User: The target is a STAS/SEC14 domain-containing protein from Alphaproteobacteria.

Target sequence: MLTIIPESDAVIAFEIDGRIDKDDVERVIAVVDTKLTERPGALSILVIVREVGMFTPAAIARDLQYSLGRFRDLSRFRRVAVVTDKSWVRSLVGLQDLAMPLVDIKAFALADDDIARLWVKNGNPAATF

Starting antibody Fv: VH: EVQLVESGGGLVQPGGSLRLSCAASGFDIRYANIHWVRQAPGKGLEWVASINSLFRYISYADSVKGRFTISADTSKNTAYLQMNSLRAEDTAVYYCARFPVPALDYWGQGTLVTVSS VL: DIQMTQSPSSLSASVGDRVTITCRASQSIDDFLAWYQQKPGKAPKLLIYSTSTLQSGVPSRFSGSRSGTDFTLTISSLQPEDFATYYCQQVDTDPLTFGQGTKVEIK

Folding the sequences together gives this model.
């Protein structure tokens, strides 16, 4: 199940906890399209992954690449925070093939949710690692 | 051809330090997960630490948190494991391996760390 | 942490035998399980990932399956080169955890 989380005008936040279907993906796309239309500034994404349903890593990577191809104006994204304890989420094949210049991607453990929220909202990365 | 080569193992006294290196070739570690796995003599496999340079994410086993530091130099295509405050139970062969699909598909030959008085 | 309980800890078998090794996860890990083979003095070698997908170059006598949180490695007809120690690993959730290993010995 995918839940859209209220966060801010510039941050699109959602949580994945279980099976996602096509309708869930379309809801996220619609929220993104609305924010792109309503404002000209940069957008950031916060995604919390607690559980994912019965999908293979390859199928998830393919569905992610397809979904990202559905978004217009990908250059408007500044930061993506991925909050998860799922080890394989960070191993998704094909993410290096995405041409997303200027997108700053960072992962966080579930215990670091508050840090992830601050990072994606503030837009000011400290030195990493 | 994908290869991983560990180095830096040896004999060290308790409380001492060592730095292990994992030199990768045939792939770019910027886009891969590098893991350290150890095996004490006659024992099973134990995951130690991982680093993902794309997501800038590092994780440690509880048994080594605060003592070991994993890092990567992407310009040298090399990962490192700095091991401090070494204990006898850290005696093991240390392997580095990569994690591109959810499994450790290529492993180095291993490097032996012996912690003994 | 997810505990992986592997059984048996050792077994003796003859060439040509069907061998079954079981690994149980303490919670759901979906299909995020790998099997490794290790011979003495060598690094582990990946056999199977995603429960049932054979790594390139692995003979078809190896297979993997799942029922709920119970995972099975099967060797349909044991060969002399299959005498080794086998490990399962869950790769779903941090920290990654291995089973204790199963030593397959010549009877």
């Amino acid at each position: 199940m995918l839940t859209i989380i209220p966060e801010s005008d510039a941050v699109i936040a959602f949580e994945i906890d279980g099976r996602i279907d096509k309708d869930d993906v379309e809801r996220v796309i619609a929220v993104v399209d609305t924010k792109l239309t309503e404002r000209p500034g940069a957008l950031s994404i916060l995604v919390i992954v607690r559980e994912v349903g019965m999908f293979t890593p390859a199928a998830i990577a393919r569905d992610l690449q397809y979904s990202l191809g559905r978004f217009r104006d990908l250059s408007r994204f500044r930061r993506v925070a991925v909050v998860t304890d799922k080890s394989w989420v960070r191993s998704l094949v094909g993410l290096q093939d995405l041409a997303m210049p200027l997108v700053d991607i960072k992962a966080f453990a579930l215990a670091d949710d508050d840090i992830a929220r601050l990072w994606v909202k503030n837009g000011n990365p400290a030195a990493t690692f | 051809e994908v290869q991983l080569v560990e180095s830096g193992g040896g004999l060290v006294q308790p409380g001492g330090s060592l730095r292990l290196s994992c030199a990768a070739s045939g792939f770019d570690i910027r886009y891969a997960n590098i893991h350290w796995v150890r095996q004490a003599p006659g024992k099973g496999l134990e995951w130690v630490a991982s680093i993902n340079s794309l997501f800038r994410y590092i994780s440690y086993a509880d048994s080594v948190k605060g003592r070991f530091t994993i890092s990567a130099d992407t310009s040298k295509n090399t990962a490192y494991l700095q091991m401090n405050s070494l204990r006898a139970e850290d005696t093991a062969v240390y392997y580095c391996a990569r994690f591109p699909v959810p499994a450790l598909d290529y492993w180095g030959q291993g490097t032996l760390v012996t912690v003994s008085s | 942490d997810i505990q992986m309980t592997q059984s048996p800890s050792s077994l003796s078998a003859s060439v040509g035998d069907r061998v079954t090794i079981t690994c149980r996860a303490s919670q759901s890990i979906d299909d995020f399980l790998a099997w490794y083979q290790q011979k003495p003095g060598k690094a582990p070698k990946l056999l199977i990932y995603s429960t049932s997908t054979l790594q390139s170059g692995v003979p078809s006598r190896f297979s993997g399956s799942r029922s709920g949180t119970d995972f099975t490695l099967t060797i349909s007809s044991l060969q002399p080169e299959d005498f080794a120690t086998y490990y399962c690993q869950q790769v779903d959730t941090d920290p990654l955890t291995f089973g204790q290993g199963t030593k397959v010995e010549i009877k």

Model: All structures and effects on binding here are model predictions, with nothing measured.

User: Numbering sequentially along the heavy chain (HC) and light chain (LC), what do HC N33D, LC F32Y and LC T93N do together?

Model: This mutant is predicted to bind far worse. Originally, HC Asn33 hydrogen-bonds to target Ser91, LC Phe32 rests against target Pro57 and Trp88, and LC Thr93 hydrogen-bonds to target Lys86. The mutant cannot be placed reliably, so the cause is unclear.

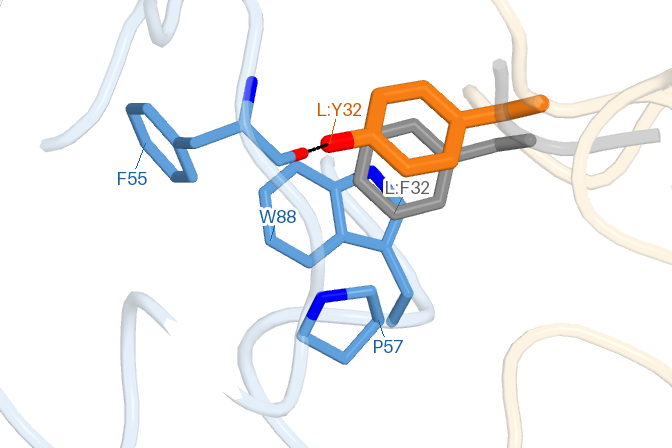
LC F32Y, with the old side chain gray, the new one orange, and target Phe55, Pro57 and Trp88 blue. Only one of the repeated predictions is pictured each time, with dashes for its possible hydrogen bonds; the description keeps to bonds found in a majority of the models.

User: What about HC N33D and F55E with LC L96F?

Model: It comes out far behind in the prediction, with no dependable pose. HC Phe55 normally nestles among target Val82, Arg90, Leu95, Ile105 and Ala107. Burying a charge in that largely nonpolar patch is plausibly costly, though the other changes may contribute.

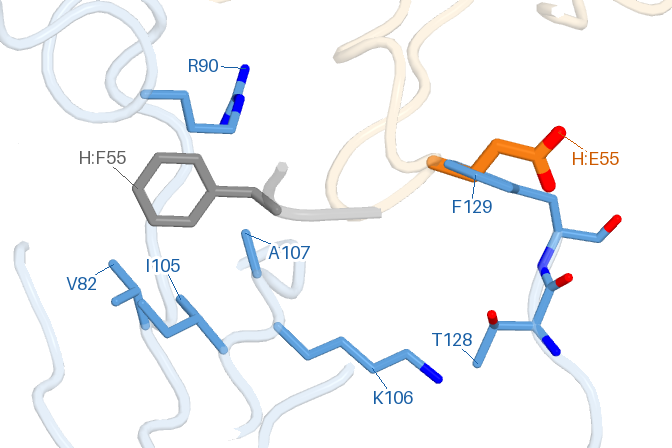
HC F55E, overlaid on the earlier pose, near target Val82, Arg90, Ile105 and Ala107.

User: And HC Y31S, I51F and R56Y?

Model: These are expected to reduce affinity sharply. HC Tyr31 originally touches target Gln96, HC Ile51 and Arg56 touch target Phe129, and that arginine forms a salt bridge with target Asp104. The new contacts are uncertain, but tyrosine cannot replace the charge pairing.

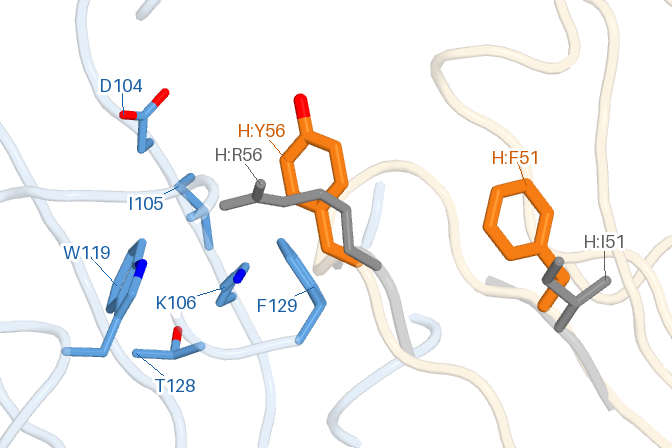
HC R56Y and I51F beside target Asp104, Lys106 and Phe129.

User: How do HC F55P, Y57Q and I58T fare?

Model: The mutant is expected to be a much weaker binder, and its placement is unresolved. HC Phe55 shares a backbone hydrogen bond with target Ala107, which proline, lacking an amide hydrogen, could disrupt. Also at risk are the contacts of HC Tyr57 with target Arg90, Ala107 and Phe108, and of HC Ile58 with target Phe129.

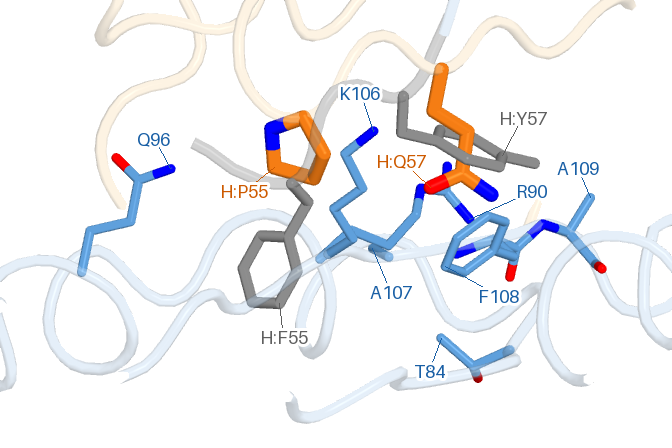
HC F55P and Y57Q beside target Arg90, Ala107 and Phe108.

User: What happens with HC F55L plus LC F32Y and T93N?

Model: This mutant is predicted to bind better and becomes the parent sequence for further changes. HC Leu55 keeps the backbone bond to target Ala107, trading target Val82 and Leu95 for Val93. LC Tyr32 hydrogen-bonds to the backbone of target Phe55, and LC Asn93 retains the bond to target Lys86. HC Arg56 also gains a bond to the backbone of target Ile105. This comparison cannot divide the credit.

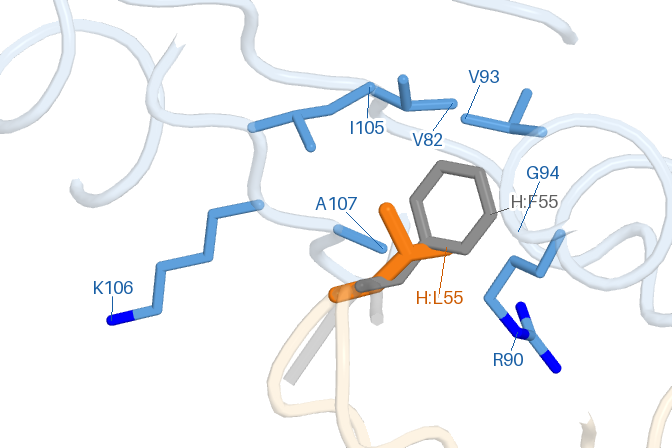
HC F55L among target Arg90, Val93, Ile105 and Ala107.

User: What does HC N33D do alone here?

Model: It is expected to help, and joins the parent sequence. HC Asn33 only grazes target Arg90 and Ser91 here, whereas aspartate, a good acceptor, hydrogen-bonds to Ser91. That may outweigh the loss of LC backbone bonds to target Ser87. This design differs from the first mutant only by HC F55L, so leucine matters greatly in this combination.

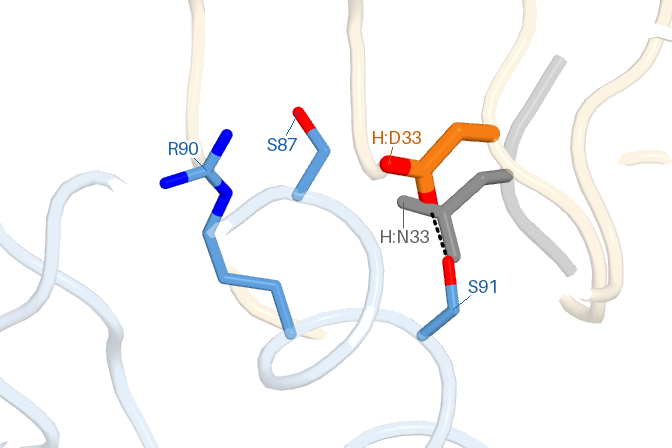
HC N33D near target Ser87, Arg90 and Ser91.

User: How about HC N52E, R56F and Y57Q?

Model: Predicted binding is far worse, and no clear pose emerges. HC Asn52 has little contact to lose, but HC Arg56 pairs with target Asp104, and HC Tyr57 covers target Arg90 and Ala107 through Ala109. Removing both the charge and that ring may undo the loop's hold.

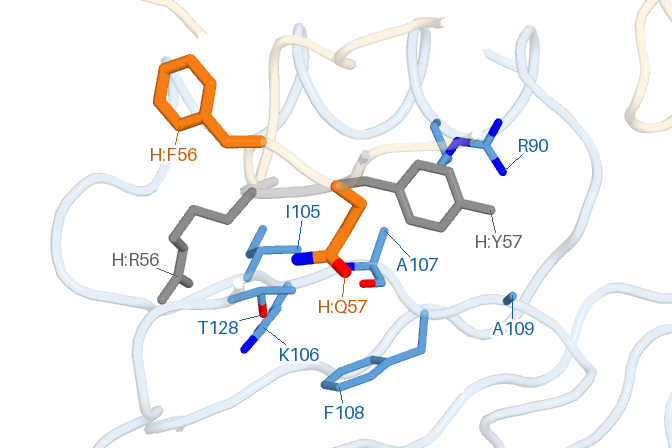
HC Y57Q and R56F, overlaid on the earlier pose, near target Arg90, Lys106 and Phe108.

User: And HC Y57S with LC D30F?

Model: The pair is expected to hurt. HC Ser57 hydrogen-bonds to target Arg90 and still touches Ala107, but no longer reaches Phe108 or Ala109. LC Phe30 removes a negative charge near target Glu51 and lies against Gly53 and Met54. Those apparent gains may not repay the lost tyrosine packing.

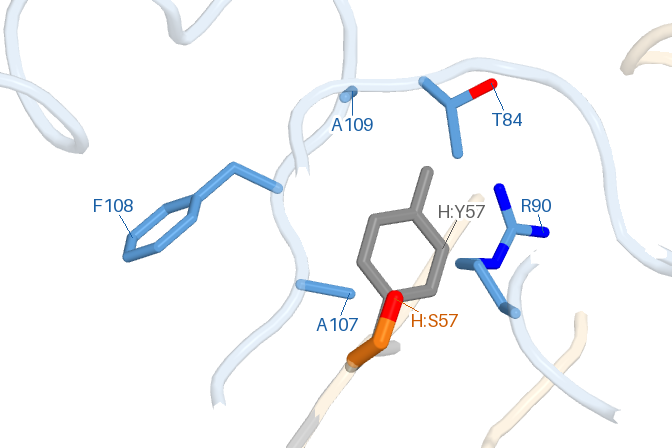
HC Y57S beside target Arg90, Ala107, Phe108 and Ala109.

User: What of HC Y31D with Y57W?

Model: This mutant falls far behind in the prediction and lacks a trustworthy pose. Aspartate replaces a ring touching target Leu98, while tryptophan may be too bulky between target Arg90 and Phe108. Either could be responsible.

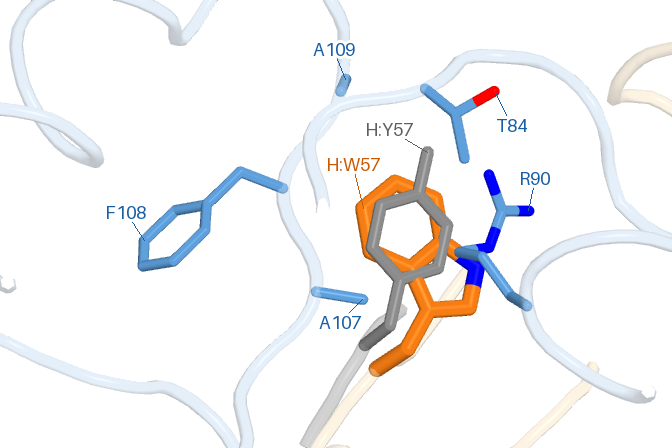
HC Y57W beside target Thr84, Arg90 and Phe108.

User: What do HC L55E and LC D94K do?

Model: A large drop in affinity is expected. Glutamate brings charge where HC Leu55 meets target Val93 and Ile105, and lysine reverses the charge that pairs LC Asp94 with target Arg90. Both look unfavorable, though there is no reliable structure to check.

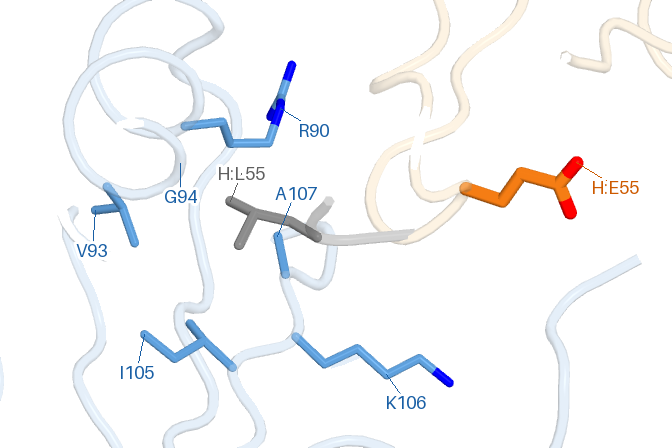
HC L55E, overlaid on the earlier pose, among target Arg90, Val93 and Ile105.

User: And LC Y32K by itself?

Model: Predicted binding is about the same, so the parent sequence stays. Lysine still leans on target Trp88 but loses tyrosine's contact with target Pro57 and its bond to the target Phe55 backbone. That bond therefore seems dispensable.

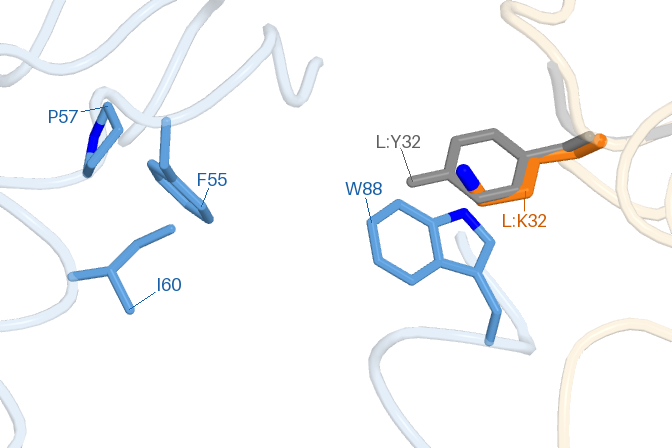
LC Y32K near target Phe55, Pro57 and Trp88.

User: How do HC A32Y and P102T fare?

Model: They come out ahead in the prediction, and both enter the parent sequence. HC Tyr32 reaches the nonpolar target Leu95, where alanine makes no lasting contact, while HC Thr102 only brushes target Pro57, which proline rests against. Target Ser91 gains a backbone bond from HC Val101 but loses its bond to HC Asp33. The added packing may help, but neither change is isolated.

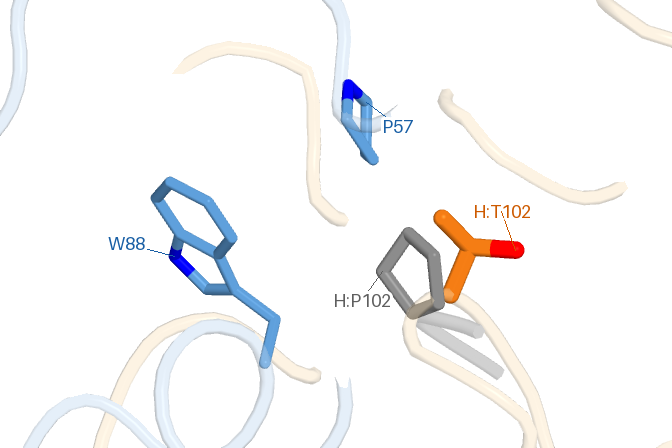
HC P102T near target Pro57 and Trp88.

User: What about HC L55I and T102V with LC Y32F?

Model: This is expected to be a weaker binder. HC Ile55 keeps the backbone bond but loses leucine's contacts with target Val93 and Gly94. HC Val102 sits against target Pro57, and LC Phe32 touches the same residues as tyrosine. Isoleucine's branching may fit less well, although the other changes cannot be excluded.

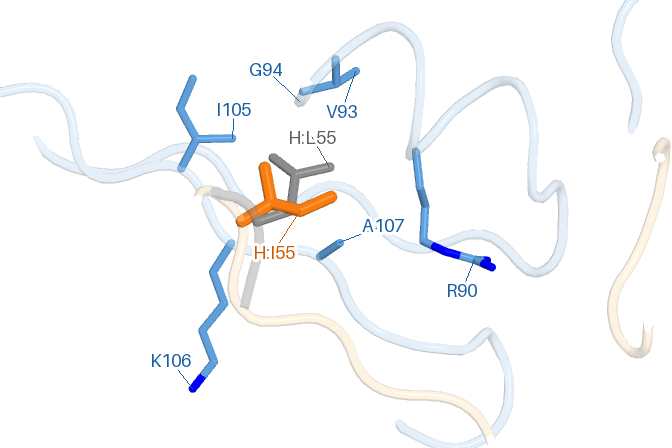
HC L55I among target Val93, Gly94, Ile105 and Ala107.

User: What does HC R30F do?

Model: It is expected to leave affinity essentially unchanged and is not kept. Neither side chain makes sustained contact with the target.

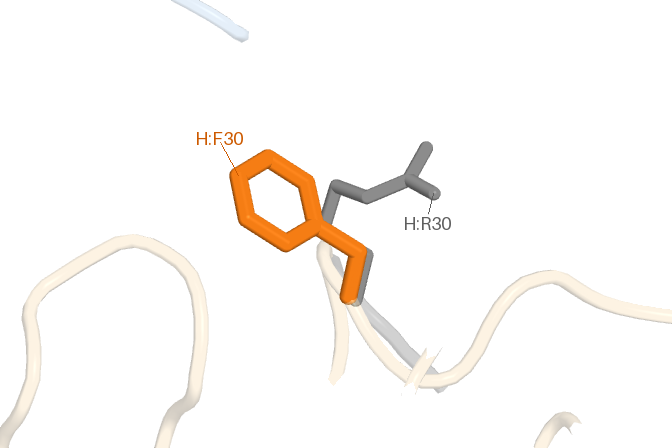
HC R30F, with no target residue near enough to draw.

User: And LC D94N?

Model: It is predicted to bind far worse. Asparagine still hydrogen-bonds to target Ser87 but loses the salt bridge to Arg90 and the backbone bond to Asp85. HC Val101 also loses its hold on target Ser91. Since the side chain's size hardly changes, the negative charge is probably what matters.

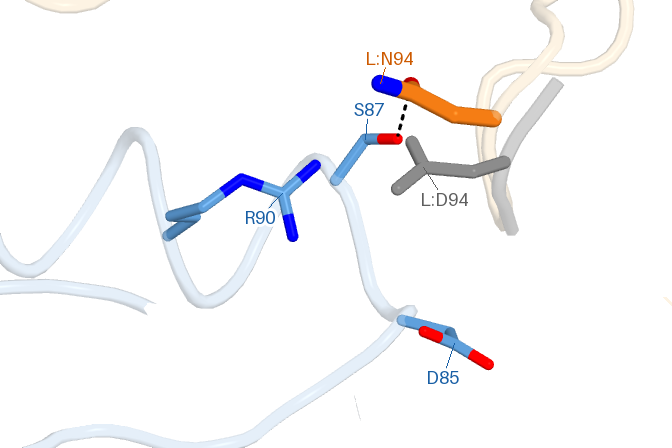
LC D94N beside target Asp85, Ser87 and Arg90.

User: Which design is best overall, and what does this target want?

Model: The best carries HC A32Y, N33D, F55L and P102T with LC F32Y and T93N, and is predicted to bind far better than the start.

Its sequence: VH: EVQLVESGGGLVQPGGSLRLSCAASGFDIRYYDIHWVRQAPGKGLEWVASINSLLRYISYADSVKGRFTISADTSKNTAYLQMNSLRAEDTAVYYCARFPVTALDYWGQGTLVTVSS VL: DIQMTQSPSSLSASVGDRVTITCRASQSIDDYLAWYQQKPGKAPKLLIYSTSTLQSGVPSRFSGSRSGTDFTLTISSLQPEDFATYYCQQVDNDPLTFGQGTKVEIK

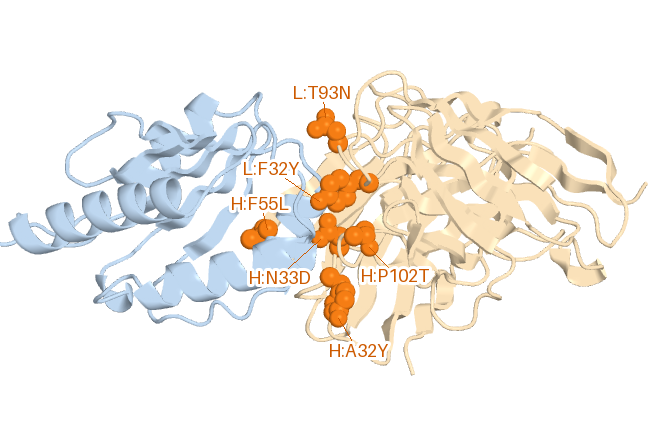
The final complex, with the target pale blue, the binder pale orange and the changed side chains as orange spheres.

The predictions favor a binder that surrounds target Arg90. LC Asp94 supplies a negative charge, while HC Leu55 and Tyr57 supply nonpolar and aromatic packing that extends to the target strand around Ala107. HC Arg56 adds a positive partner for target Asp104, although it is never changed alone.

Along the target helix, the favored design sets HC Tyr32 against Leu95, and HC Asp33, Phe99 and Val101 around Ser91. LC Asp92, never varied, pairs with target Lys86. LC position 32 tolerates lysine, and HC position 30 tolerates phenylalanine.

The predictions argue most directly against neutralizing LC Asp94. Combined changes also suggest avoiding glutamate, proline or isoleucine at HC position 55, and keeping HC Arg56 and Tyr57 in place.